Mutating a minibinder against a DUF4911 domain-containing protein

The site on this target, a DUF4911 domain-containing protein from Thermodesulfobacteriota, posed a problem of mixed chemistry. Its largely helical surface placed aliphatic and aromatic side chains among charged ones and small hydroxyl-bearing ones. A binder had to cover the nonpolar parts without leaving the polar groups cut off from both water and hydrogen-bonding partners.

Target sequence: MPTISIRLKNNSESVYFQSIIGTYSHIAWVRTDDPESGIIQVITTDDLLQETRNILERLGKEIEFEEVGPAGQ

Starting minibinder, 81 residues: SMAEIKEELIKILEKYMGGKSLEVTQELLIDLVKQLKELSPEDKAKYIAEHEAHLKKLEAEEEPNEFIIALIKFLIKVAKQ

All structures and outcomes described here were computed from a structural model, so they are plausible predictions that no measurement has verified.

1. The first mutant combined p.Thr25Ile in the binder's second helix with p.His51Lys in its third. Thr25 had hydrogen-bonded to target Tyr16 and Glu62, and His51 to target Ser25 and the Gly22 backbone. The pair was predicted to boost binding and was carried forward. Lys51 kept the histidine's hydrogen bonds, while Ile25 retained a backbone bond to Glu62 and nestled against target Ile20, Leu59 and Ile63. A good fit to this nonpolar patch was a likely reason, although the mutations were not separated.

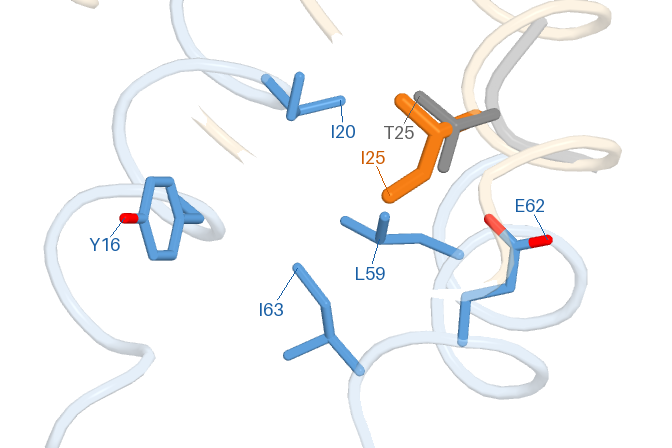
Binder p.Thr25Ile, with the old side chain in gray, the new in orange, and target Tyr16, Ile20, Leu59, Glu62 and Ile63 in blue. These views use one predicted model apiece and draw its polar contacts as dashes; the discussion ignores those that don't recur across predictions.

2. The mutation p.Leu28Asn replaced a second-helix leucine that lay against target Ile55, Arg58 and Leu59 and made a backbone hydrogen bond to target Tyr24. The mutant was expected to be a far weaker binder than the best design so far and was dropped. No reliable bound arrangement emerged. Asparagine's polar amide was probably a poor substitute for hydrocarbon on this greasy surface.

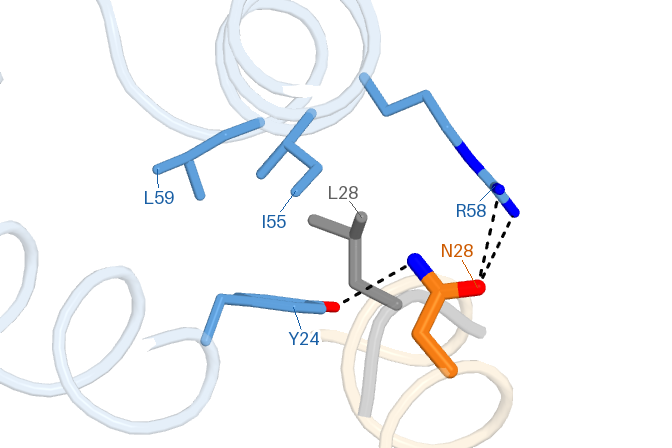
Binder p.Leu28Asn with target Tyr24, Ile55, Arg58 and Leu59.

3. The same leucine was changed by p.Leu28Lys, together with p.Leu75Val at a fourth-helix residue touching target Thr23. This mutant came out far behind in the prediction and was discarded. Its placement on the target was uncertain. Lysine may have brought an unwelcome charge near the target's aliphatic residues and Arg58, though shortening binder residue 75 could also have contributed.

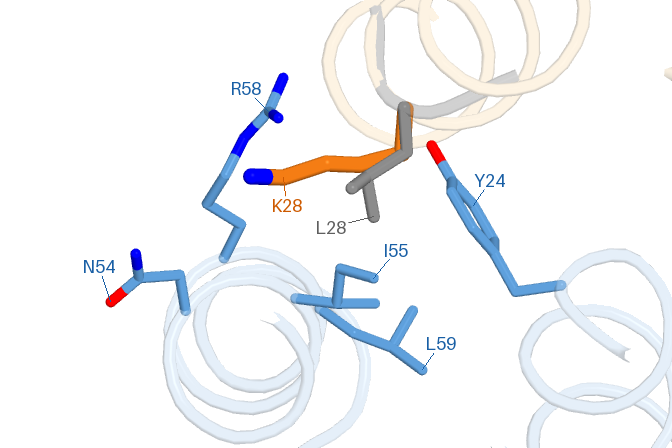
Binder p.Leu28Lys overlaid on the earlier design's pose, with target Tyr24, Asn54, Ile55, Arg58 and Leu59.

4. Next, p.Ser21Gly altered a loop residue that grazed target Glu62, and p.Ile25Thr replaced the isoleucine lying against target Ile20, Leu59 and Ile63. The predicted effect was strongly negative, and neither was kept. Thr25 recovered its side-chain hydrogen bonds to target Tyr16 and Glu62 but gave up the nonpolar contacts. As in the first mutant, packing seemed more valuable here than polar bonding, although glycine might also have loosened the loop.

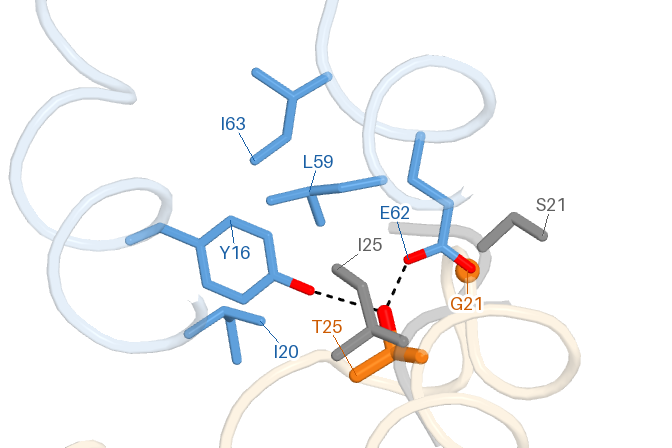
Binder p.Ile25Thr and p.Ser21Gly with target Tyr16, Ile20, Leu59, Glu62 and Ile63.

5. This mutant carried p.Val24Ile and p.Leu58Ala. Val24, in the second helix, had touched target Arg58 and Glu62, whereas the binder's third-helix Leu58 had no persistent target contact. The mutant came out ahead in the prediction and became the best design so far. Ile24 also reached target Lys61, and binder Asn65 gained a hydrogen bond to target Ser19. The larger side chain plausibly covered more of the charged residues' hydrocarbon stems, but an indirect effect of Ala58 remained possible.

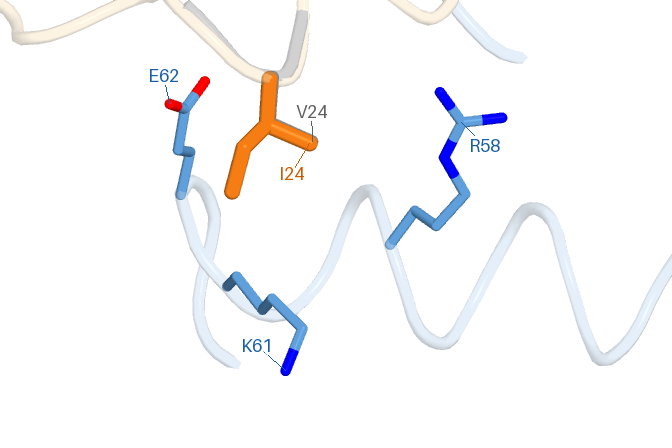
Binder p.Val24Ile with target Arg58, Lys61 and Glu62.

6. The reversal p.Ile24Val, beside target Arg58, Lys61 and Glu62, was paired with p.Ile68Leu, at a fourth-helix residue resting on target Ser19. Together they were predicted to diminish binding, so both isoleucines stayed. Leu68 still met Ser19, but Val24 fell short of Lys61, and binder Met17 lost contact with target Ile20. This supported the value of reach at position 24 without isolating it.

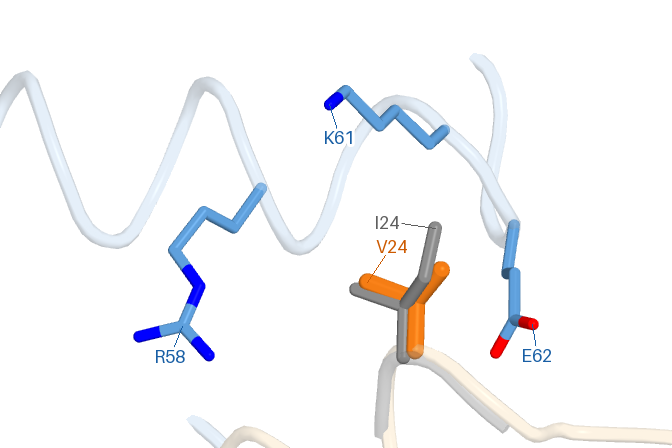
Binder p.Ile24Val with target Arg58, Lys61 and Glu62.

7. The mutation p.Leu39Phe changed a loop residue that had made no lasting contact with the target. The resulting mutant was expected to be a stronger binder and was adopted. Phe39 leaned against target His26, and binder Leu29 picked up target Thr23, although binder Met17 lost target Ile20. The broad aromatic ring probably extended the interface to a histidine that leucine had not engaged.

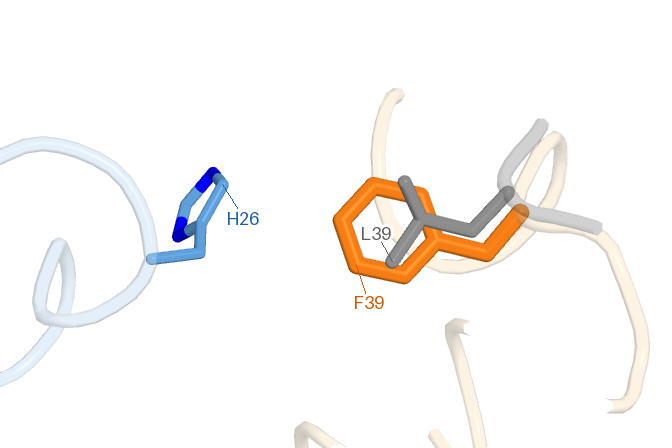
Binder p.Leu39Phe with target His26.

8. Here p.Leu22Thr accompanied p.Phe67Leu. The loop residue Leu22 had only brushed target Glu62, while Phe67, in the fourth helix, had covered target Tyr16, Ser19 and Ile20. The predicted effect was positive, and both were retained. Thr22 remained peripheral, and Leu67 kept Tyr16 and Ser19 but not Ile20. Target Tyr16 gained contact with binder Lys20 and lost a hydrogen bond to the backbone of the binder's own Tyr16. These exchanges did not clearly explain the gain.

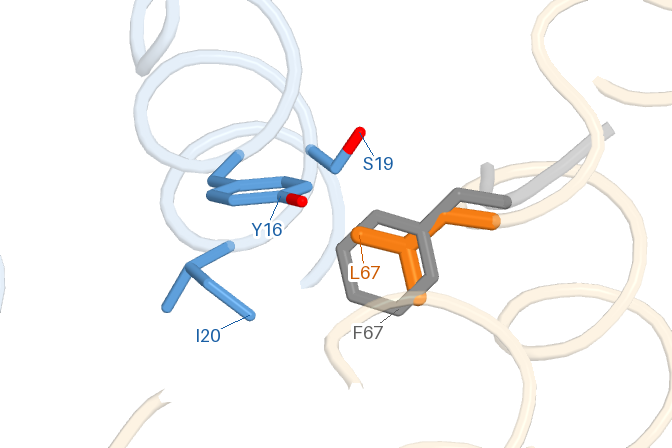
Binder p.Phe67Leu with target Tyr16, Ser19 and Ile20.

9. At the start of the second helix, p.Glu23Met replaced a glutamate whose backbone hydrogen-bonded to target Glu62. Predicted binding was essentially unchanged, and the mutation was not kept. Met23 made the same bond, presumably because a main-chain interaction depended little on the side chain.

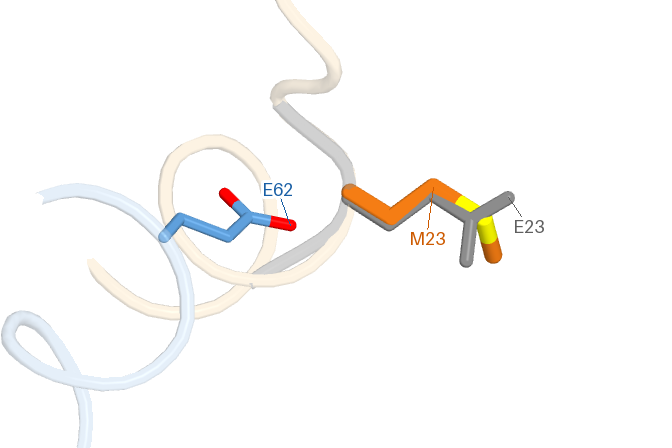
Binder p.Glu23Met with target Glu62.

10. With p.Glu23Gln, the same backbone partner of target Glu62 received a neutral amide side chain. The mutant came out about level in the prediction, so Glu23 stayed. The backbone bond again persisted, suggesting that the negative charge at this position mattered little.

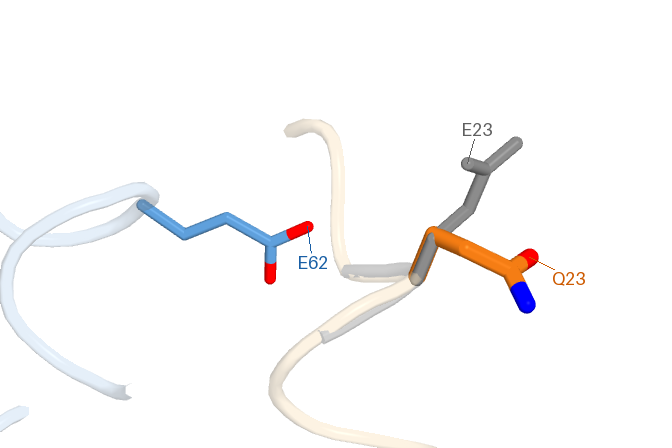
Binder p.Glu23Gln with target Glu62.

11. The mutation p.Met17Leu exchanged a loop methionine that rested on target Tyr16. It was predicted to diminish binding sharply and was rejected. Leu17 still touched the tyrosine, but binder Lys20, Glu23 and Ile24 lost their hydrogen bonds with target Glu62. Flexible, unbranched methionine may have allowed a loop shape that branched leucine disturbed.

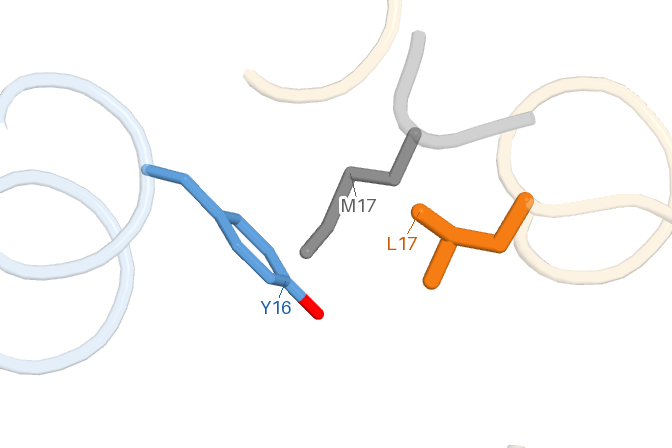
Binder p.Met17Leu with target Tyr16.

12. In this mutant, p.Asp31His replaced the second-helix aspartate that formed a salt bridge with target Arg58, and p.Leu71Ala replaced a fourth-helix leucine touching target Thr23. The prediction put it far behind the best design so far, which stood. His31 only skimmed target Tyr24, Glu51 and Arg58, and Ala71 had no stable contact. Despite some new contacts elsewhere, binder Lys20 and Glu23 lost bonds to target Glu62. Losing the charge pair, the nonpolar cover or both could have been responsible.

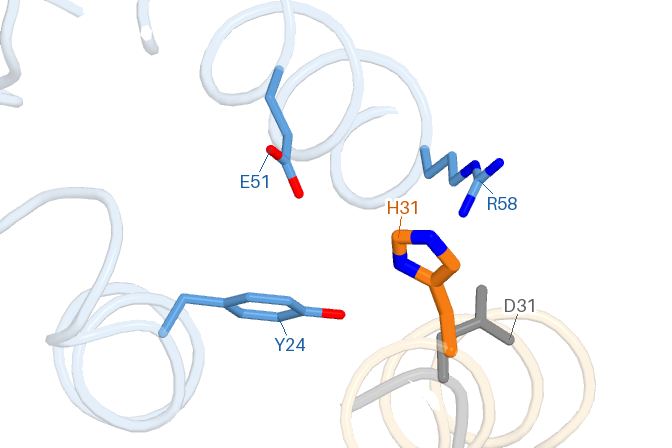
Binder p.Asp31His with target Tyr24, Glu51 and Arg58.

13. The mutation p.Ile25Leu moved the branch point of the side chain seated among target Ile20, Leu59, Glu62 and Ile63. A much weaker binder was expected, and Ile25 was retained. Leu25 held on to Glu62 but lost the aliphatic partners. Since the isomers share size and nonpolar character, this patch apparently required a particular shape as well.

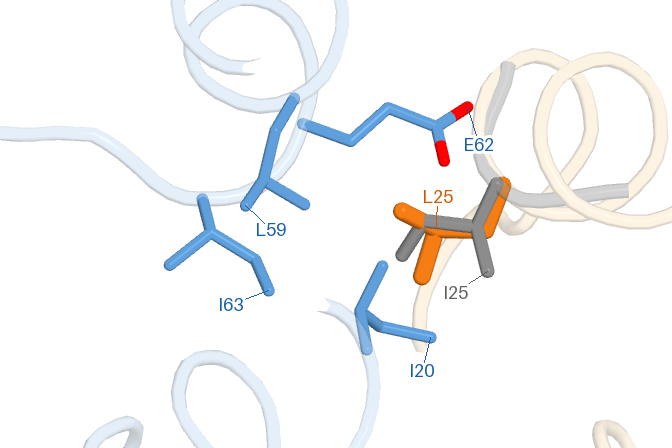
Binder p.Ile25Leu with target Ile20, Leu59, Glu62 and Ile63.

14. Next came p.Leu28Tyr with p.Asn65Leu. Leu28 had contacted target Ile55, Arg58 and Leu59, and the loop residue Asn65 had hydrogen-bonded to target Ser19. Their predicted effect was large and negative, and both were dropped. The model could not settle on a bound position. Tyrosine may have been too bulky and polar for the leucine's place, and a leucine side chain could not bond to the serine, but the effects could not be separated.

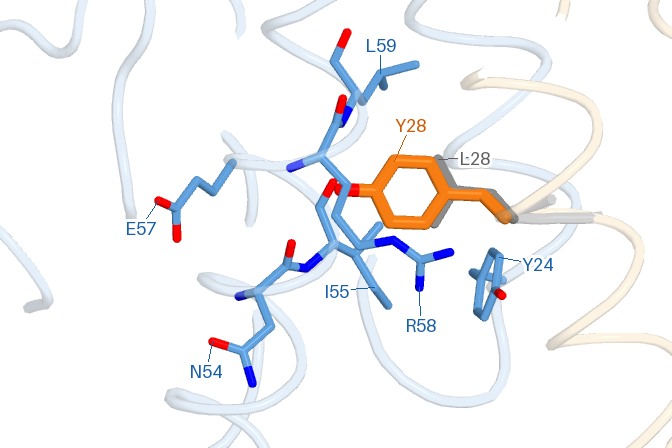
Binder p.Leu28Tyr overlaid on the earlier design's pose, with target Tyr24, Asn54, Ile55, Glu57, Arg58 and Leu59.

15. The mutation p.Ser21Thr added a methyl group to a loop residue in glancing contact with target Glu62. The predicted effect was neutral, and Ser21 remained. Thr21 was equally marginal to the interface, which probably left the methyl group little to act on.

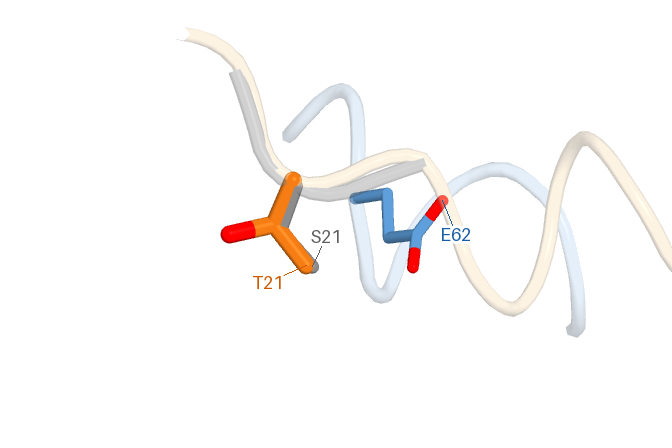
Binder p.Ser21Thr with target Glu62.

16. This mutant joined p.Thr22Asp, at the fringe of target Glu62, with p.Lys51Asn, at a residue bonded to target Ser25 and the Gly22 backbone. The combination was predicted to diminish binding greatly and was not adopted. Asp22 set a negative charge beside Glu62, which lost its bonds to binder Lys20 and Glu23. Asn51 kept Ser25 but not Gly22. Charge repulsion and shorter reach were both plausible causes.

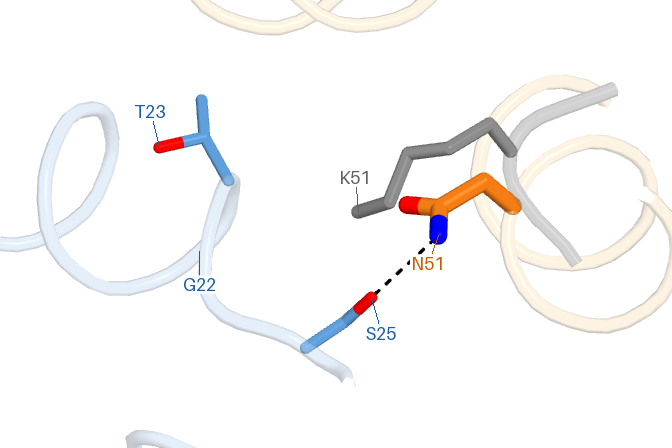
Binder p.Lys51Asn with target Gly22, Thr23 and Ser25.

The best design overall was mutant 8, which carried p.Leu22Thr, p.Val24Ile, p.Thr25Ile, p.Leu39Phe, p.His51Lys, p.Leu58Ala and p.Phe67Leu. It was expected to be a far stronger binder than the starting design, and its interface was modelled with confidence.

Final sequence: SMAEIKEELIKILEKYMGGKSTEIIQELLIDLVKQLKEFSPEDKAKYIAEKEAHLKKAEAEEEPNELIIALIKFLIKVAKQ

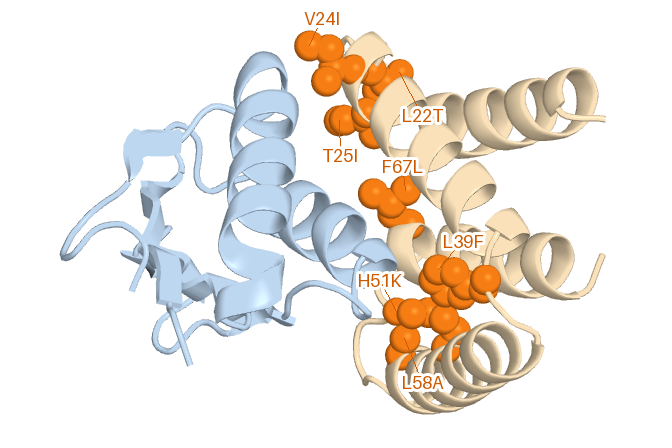
The final complex, with the target in pale blue, the binder in pale orange, and side chains that differ from the start as orange spheres.

The predictions favored a binder anchored by well-fitted aliphatic side chains on its second helix: Ile25 against target Ile20, Leu59 and Ile63, Leu28 against target Ile55, Arg58 and Leu59, and probably Ile24 along target Arg58, Lys61 and Glu62. Around that core they favored flexible Met17 on target Tyr16 and aromatic Phe39 on target His26. Paired mutations gave less certain support for an acid at binder position 31 facing target Arg58, a long hydrogen-bond donor at 51 reaching target Gly22 and Ser25, and leucines at 71 and 75 over target Thr23. Binder position 23 tolerated both replacements tried, and position 21 accepted threonine.

The predictions argued against polar or bulky residues at binder position 28, against altered branching at 17 or 25, and, more tentatively, against an acid at 22. They also favored preserving the hydrogen bonds from binder Lys20 and the start of the second helix to target Glu62, whose loss repeatedly accompanied large falls in predicted binding.